# A nanobody against a Myxococcia bacterial repeat domain

The binder covers a surface of neighbouring strands and adjoining loops, rich in serine and threonine, on a bacterial repeat domain-containing protein from Myxococcia. Every structure and outcome here comes from computational prediction, and no binding has been measured.

Target, possibly one domain of the protein: MTAALTLTATGRAGETVSSTPAGLSVPVGTTGSASFAVGTSITLRATNGRSVIWSGVCSSGGAKTPSCTFTLNAASSETANVQ

Starting nanobody (VHH): QVQLVETGGGLVQPGGSLRLSCAASGFGIRILERGWARQVPGKGLEWVSYILQDGETLYQDSVKGRFTISRDNAKSTVYLQMNSLKPEDTAVYYCATQVTYYGSNRASLSWGQGTQVTVSS

Folding the sequences together gives this model.
Amino acid sequence: MTAALTLTATGRAGETVSSTPAGLSVPVGTTGSASFAVGTSITLRATNGRSVIWSGVCSSGGAKTPSCTFTLNAASSETANVQ
Amino acid sequence: QVQLVETGGGLVQPGGSLRLSCAASGFGIRILERGWARQVPGKGLEWVSYILQDGETLYQDSVKGRFTISRDNAKSTVYLQMNSLKPEDTAVYYCATQVTYYGSNRASLSWGQGTQVTVSS
Repeated sequence: MTAALTLTATGRAGETVSSTPAGLSVPVGTTGSASFAVGTSITLRATNGRSVIWSGVCSSGGAKTPSCTFTLNAASSETANVQ
Repeated sequence: QVQLVETGGGLVQPGGSLRLSCAASGFGIRILERGWARQVPGKGLEWVSYILQDGETLYQDSVKGRFTISRDNAKSTVYLQMNSLKPEDTAVYYCATQVTYYGSNRASLSWGQGTQVTVSS
């Protein structure tokens, strides 16, 4: 069983937000989507060690953090505002 | 609700060492990743180090080689070993913990109350 994660990357041009496990590599200014098995633990982060403000299924509450980890249990969306 | 208890701050001279600890507890929580951030006087909150769920560690450039993050999952505790401390490391250090609650697929970041680290002669 799989669920889709939709990721919109905004903020600092020239950076990319990617997932572990692999499936998403979303350049700033774009939106990407990939499917993962239900229950997958997903970690998102930006290139070059950039801090990100995370909002959506995984939230940093306005804080700038290097990663955001969550469990994908259903179709979900995320916005990563790369600093 | 998650409770985070930081310990290990204090006054230390330049070149010295401190070890911070942060124990997490709470009902109905699952801990996903742990980290440390600091509030330097006159500056905003900046992340210092994170340990990801798979054990990968991340460090701000300014602390690489001097600070080491580790964890003990059985005790729900994350540690920050700070060596070769400099006056510019003076800050309130906050434990950060990404958690999810029972019945939710959302993850959110929680913070401790902070522990003061002062590096001065």

Numbering runs sequentially along each chain, not by an antibody scheme. Each variant is compared with the parent, the best design up to that point. Swaps are always in the binder, and the residues they contact are the target's.

## 1. Arg106Ser

Arg106, in CDR3, hydrogen-bonds to the backbone of target Gly56. The variant scores below the parent. Serine only grazes Val57 and is probably too short to make the same bond.

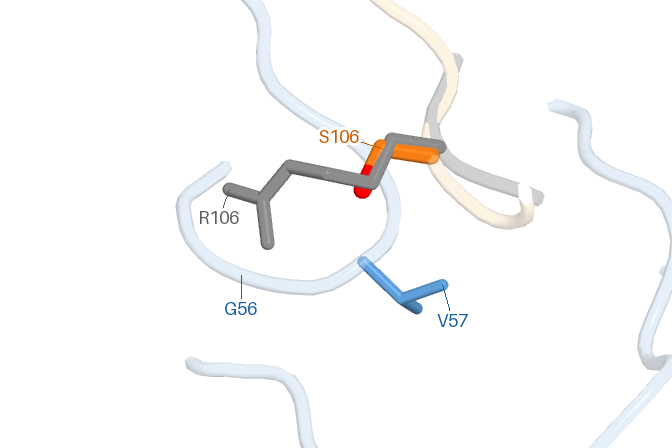
Arg106Ser beside Gly56 and Val57, with the old side chain gray, the new one orange and target residues blue. Throughout, dashed lines are the polar contacts of just the one model drawn; some don't hold up in repeat predictions, and the text doesn't count them.

## 2. Leu58Tyr and Gln98Asn

Leu58 in CDR2 rests on target Pro66, and Gln98 in CDR3 bonds to the Ser59 backbone. The pair scores far below the parent, with no reliable placement of the binder. Tyrosine may crowd the proline, or asparagine may fall short of the backbone.

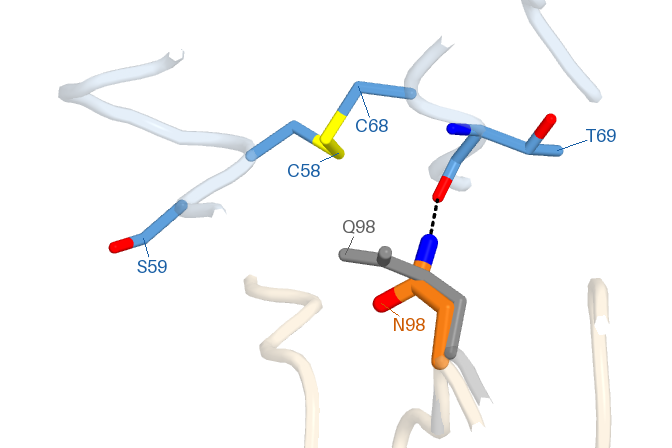
Gln98Asn with target Cys58, Ser59, Cys68 and Thr69.

## 3. Glu33His and Arg106Asn

Glu33, in CDR1, lies against target Ser67 and Thr69 and hydrogen-bonds to both, while Arg106 bonds to Gly56. This variant falls far below the parent, and its binding mode is uncertain. Disturbing two polar anchors together may be too much.

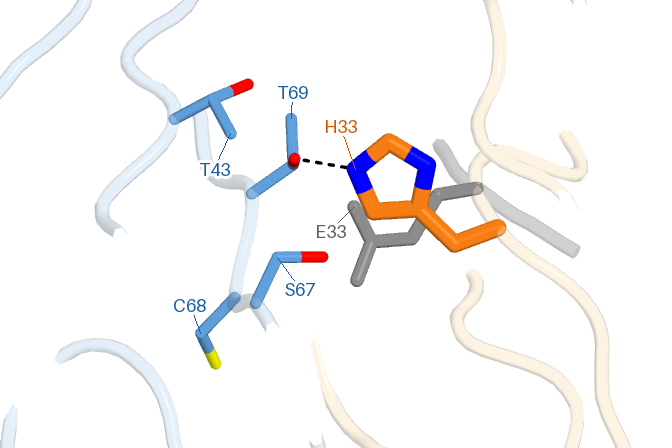
Glu33His with target Thr43, Ser67, Cys68 and Thr69.

## 4. Leu52Ile and Ala107Ser

Leu52 in CDR2 skims target Thr43, Arg45 and Ser67. Ala107 in CDR3 pairs its backbone with Val57 and Ser59 and touches Phe70. The variant scores above the parent and replaces it.

Ile52 settles against Thr43. Ser107 keeps alanine's contacts and adds a hydrogen bond to the Thr69 backbone, suggesting that a hydroxyl is small enough to fit here. Either swap could account for the gain.

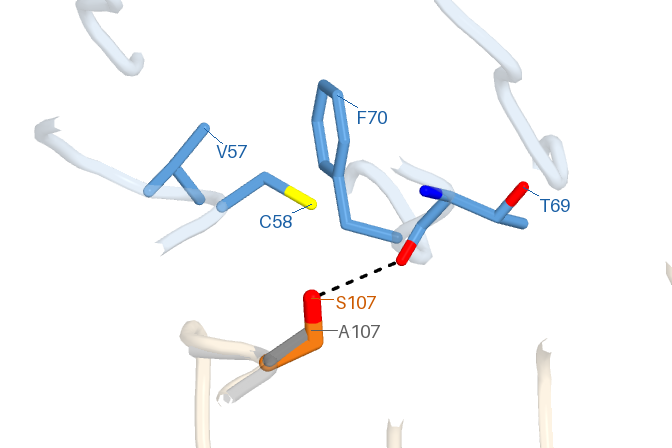
Ala107Ser with target Val57, Cys58, Thr69 and Phe70.

## 5. Glu33Ser and Ser107Gln

Glu33 bonds to target Ser67 and Thr69 and now also touches Cys68. Ser107 links Val57, Ser59, Thr69 and Phe70. The result is far below the parent, without a dependable model of the complex. Serine may be too short at 33, or glutamine too large at 107.

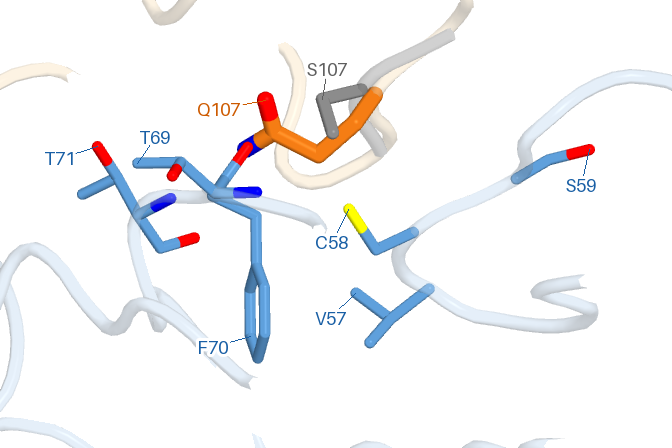
Ser107Gln with target Val57, Cys58, Ser59 and Thr69 to Thr71.

## 6. Leu109Ser

Leu109, in CDR3, shares a backbone hydrogen bond with target Ser59 and leans on Ser60. Serine scores far below it. Both contacts survive and only binder Arg106's contact with Val57 goes, which hardly explains the drop. Leucine's nonpolar bulk may support the loop.

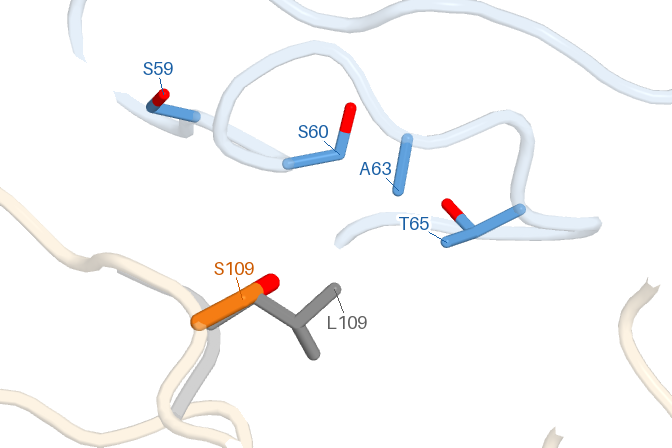
Leu109Ser with target Ser59, Ser60, Ala63 and Thr65.

## 7. Ile52Val and Leu109Gly

Ile52 sits on target Thr43, and Leu109 meets Ser59 and Ser60. Together the swaps score far below the parent and leave the binder's position unresolved. Both remove nonpolar surface, and glycine may also loosen CDR3.

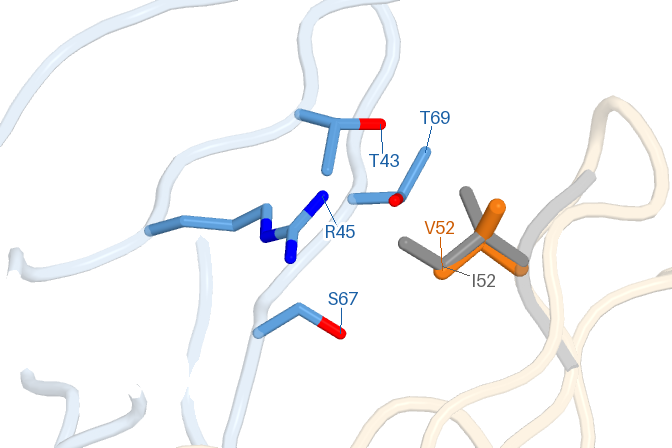
Ile52Val, overlaid on the parent's pose, with target Thr43, Arg45, Ser67 and Thr69.

## 8. Leu32Phe

Leu32, in CDR1, rests against target Thr69. Phenylalanine scores below the parent. The ring reaches Phe70 too, and binder Arg30 and Ser107 gain contacts, but binder Ile52, Gln53 and Arg106 lose theirs with Thr43, Ser41 and Val57. The extra bulk probably shifts the fit.

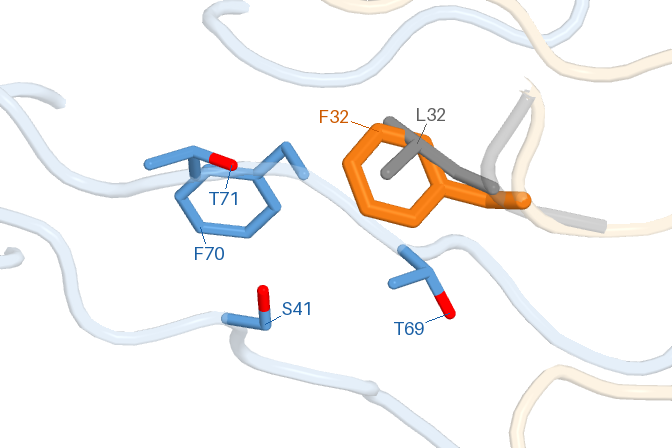
Leu32Phe with target Ser41, Thr69, Phe70 and Thr71.

## 9. Gln53Phe and Glu56Val

In CDR2, Gln53 hydrogen-bonds to target Ser41, and Glu56 forms a salt bridge with Arg45. Scoring above the parent, this pair is carried forward.

Phe53 lies across Ser41 and Thr69, while Val56 only brushes Arg45. Binder Arg30 gains a bond to Ser41, and Leu32 reaches Phe70. Small serine and threonine side chains plausibly offer a ring a flat seat, and exposed salt bridges often contribute little, but the swaps' effects cannot be separated.

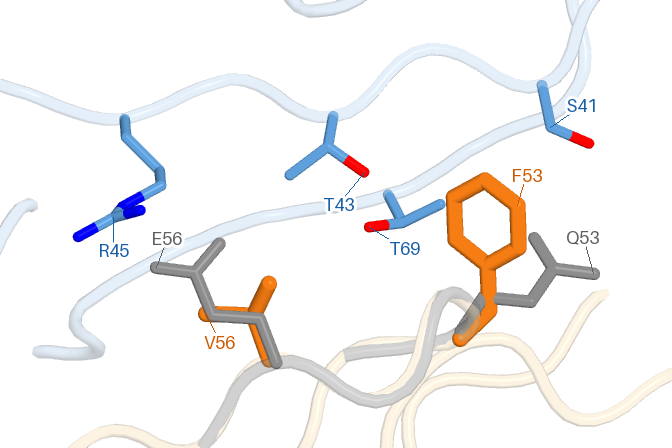
Gln53Phe and Glu56Val with target Ser41, Thr43, Arg45 and Thr69.

## 10. Leu32Asp and Arg106Ser

Leu32 covers target Thr69 and Phe70, while Arg106 now just skims Val57. The variant lands far below the parent. Asp32 keeps only Thr69, Ser106 rests on Val57, and binder Glu33 loses a bond to the Cys68 backbone. A charge beside Phe70 may be costly, though Arg106Ser was already unfavorable alone.

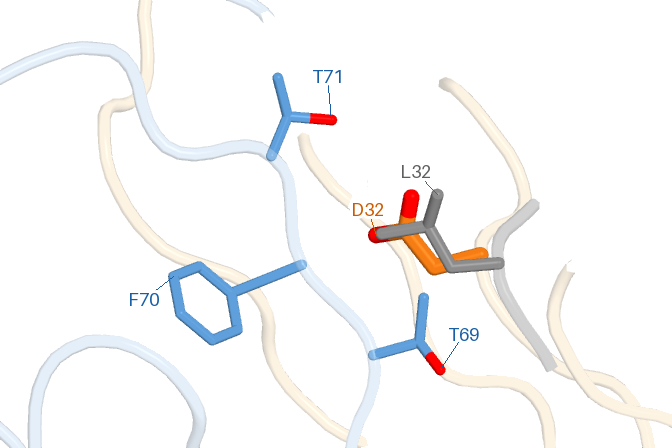
Leu32Asp with target Thr69, Phe70 and Thr71.

## 11. Glu33Asp and Phe53His

Glu33 bonds along target Ser67 to Thr69, and Phe53 covers Ser41 and Thr69. The variant scores about level with the parent, which stays.

Asp33 retains side-chain bonds to Ser67 and Thr69, His53 makes only light contact, and binder Asn105 gains a bond to Ser76. Keeping an acid and a ring may preserve what matters.

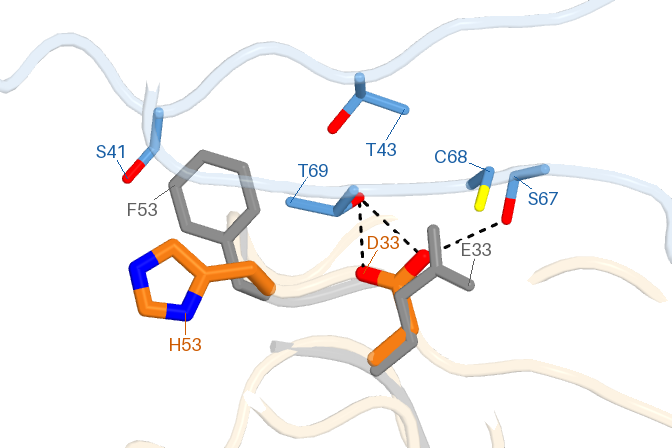
Glu33Asp and Phe53His with target Ser41, Thr43 and Ser67 to Thr69.

## 12. Tyr50Asp and Asn105Tyr

Tyr50 in CDR2 lies over target Thr65 and Pro66. Asn105 in CDR3 hovers near Val57, Thr71, Asn73, Ala74 and Ser76. This pair scores far below the parent and yields no trustworthy pose. Aspartate is probably a poor cover for proline, though Tyr105 could also interfere.

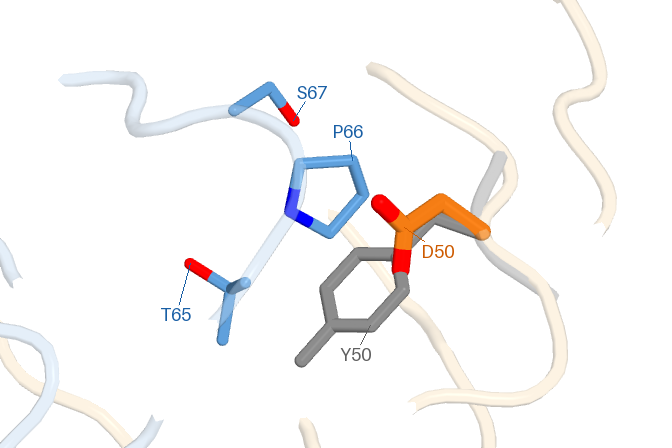
Tyr50Asp, overlaid on the parent's pose, with target Thr65, Pro66 and Ser67.

## 13. Phe53Asn and Ser108His

Phe53 spans target Ser41 and Thr69, and Ser108 in CDR3 grazes Ser59. The variant comes in below the parent. Asn53 bonds to Ser41, but binder Arg30 loses its bond there and Leu32 leaves Phe70. Since His108 remains peripheral, the missing ring is the likelier cause.

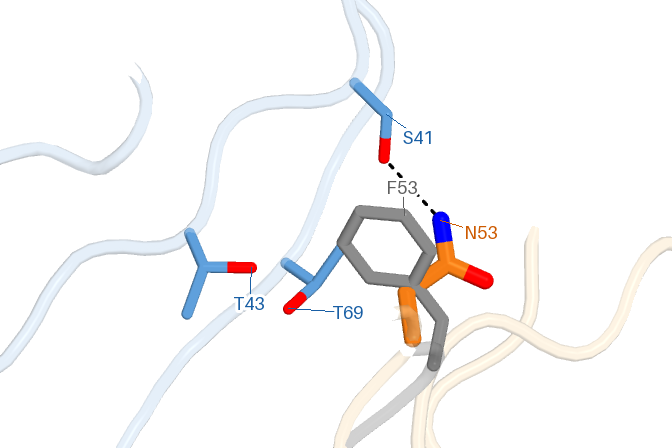
Phe53Asn with target Ser41, Thr43 and Thr69.

## 14. Tyr50Ser and Leu58His

Tyr50 covers target Thr65 and Pro66, and Leu58 touches Arg45 and Pro66. The swaps score far below the parent. Ser50 merely skims Ser67, His58 bonds to Arg45, and binder Glu33 loses contacts with Ser67 and Cys68. Neither new residue covers Pro66, a loss the new bond apparently cannot offset.

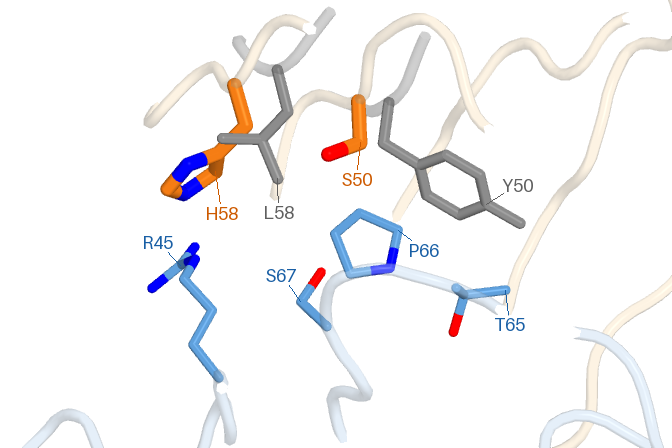
Leu58His and Tyr50Ser with target Arg45, Thr65, Pro66 and Ser67.

## 15. Gln98Arg

Gln98 hydrogen-bonds to the backbone of target Ser59. Arginine scores above it, giving a new parent.

Arg98 keeps that bond and also lies along Cys58, Cys68 and Thr69. Its long side chain seems to fill the space between loop and strand, outweighing the contacts that binder Glu33 and Tyr50 lose with Cys68 and Thr65.

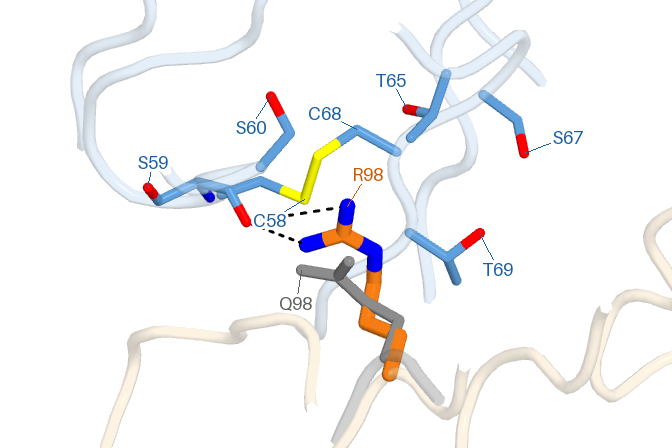
Gln98Arg with target Cys58 to Ser60, Thr65 and Ser67 to Thr69.

## 16. Arg98Gln and Leu109Met

Arg98 contacts target Cys58, Ser59, Cys68 and Thr69, and Leu109 rests on Ser60. The variant drops far below the parent. Gln98 keeps only the Ser59 bond, while Met109 meets Ser59 and Ser60 and binder Trp111 reaches Ala63. Losing arginine's packing probably contributes, and methionine may add to the cost.

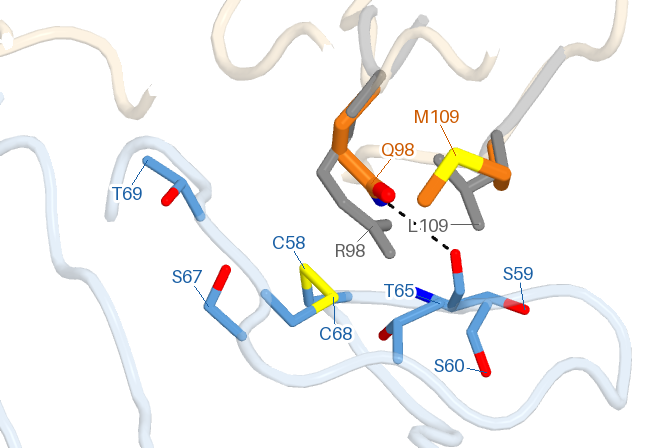
Arg98Gln and Leu109Met with target Cys58 to Ser60, Thr65 and Ser67 to Thr69.

## 17. Arg98Trp and Ser107Ala

Arg98 lies by the target's cysteines and bonds to the Ser59 backbone, and Ser107's hydroxyl bonds to the Thr69 backbone. This combination scores far below the parent.

Trp98 touches Trp54, Cys58, Ser59, Ser60 and Cys68 and bonds to the Ser67 backbone instead. Ala107 and binder Glu33 both lack bonds to the Thr69 backbone. Broader contact apparently does not replace these particular hydrogen bonds.

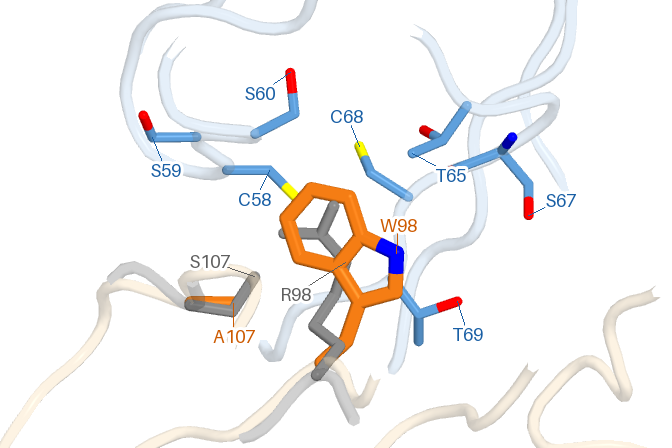
Arg98Trp and Ser107Ala with target Cys58 to Ser60, Thr65 and Ser67 to Thr69.

## 18. Arg98Gln and Ser107Ala

Arg98 and Ser107 both reach from the target's Ser59 loop across to Thr69. Restoring the starting residues scores far below the parent. Gln98 and Ala107 still hold the loop, but neither contacts Thr69, suggesting that bridging loop and strand matters.

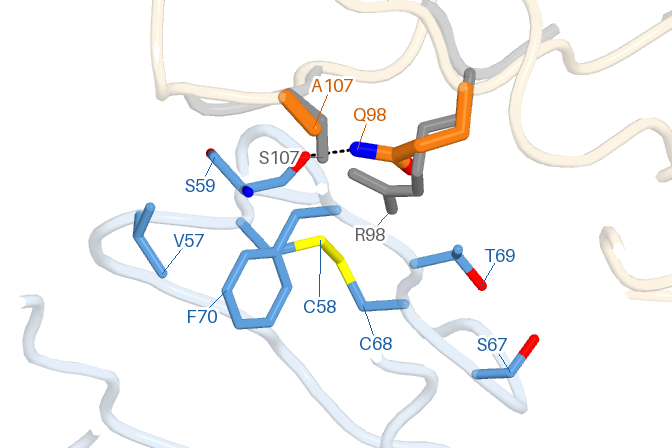
Ser107Ala and Arg98Gln with target Val57 to Ser59 and Ser67 to Phe70.

## 19. Leu32Thr and Ile52Gln

Leu32 rests on target Thr69, and Ile52 lightly contacts Thr43, Ser67 and Thr69. The variant scores far below the parent, and the model cannot place it with confidence. Both swaps make nonpolar positions polar, which may disturb the interface or the binder's own loops.

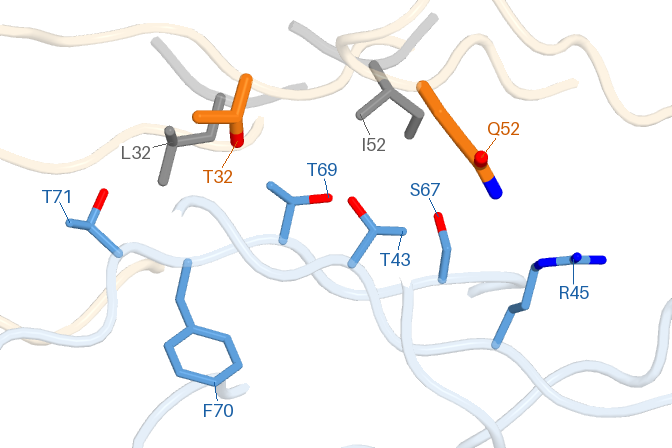
Ile52Gln and Leu32Thr with target Thr43, Arg45, Ser67 and Thr69 to Thr71.

## The best design

Variant 15 is best overall, carrying Leu52Ile, Gln53Phe, Glu56Val, Gln98Arg and Ala107Ser. It scores far above the starting nanobody, with a confidently predicted interface.

Final sequence: QVQLVETGGGLVQPGGSLRLSCAASGFGIRILERGWARQVPGKGLEWVSYIIFDGVTLYQDSVKGRFTISRDNAKSTVYLQMNSLKPEDTAVYYCATRVTYYGSNRSSLSWGQGTQVTVSS

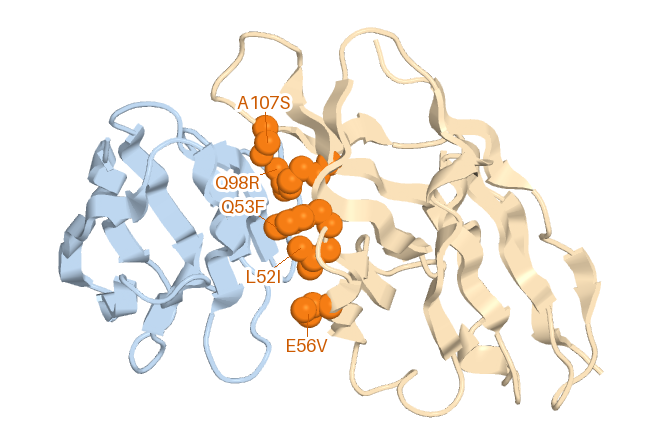
The final complex, with the target pale blue, the binder pale orange and side chains that differ from the start as orange spheres.

## What this target wants from a binder

The predictions favor a CDR3 that pairs its backbone with target Val57 and Ser59 while reaching across to the strand around Thr69. Arginine at binder position 98 has the clearest support, improving the design on its own. Small, polar Ser107 also spans this gap, though it was never changed alone. Arg106 and Leu109 are each preferred to serine.

Along the target's strands, the favored designs have an acid at binder position 33 for the Ser67 and Thr69 hydroxyls, leucine at 32, a nonpolar residue at 52 and a ring at 53. Binder Tyr50 and Leu58 cover target Pro66, and the salt bridge to Arg45 appears dispensable. Much of this evidence comes from paired swaps.

The predictions disfavor uncovering Pro66, shrinking binder residue 109, and making residue 32 bulkier or polar. Added contacts alone are not enough, as the variants with Phe32 and Trp98 illustrate.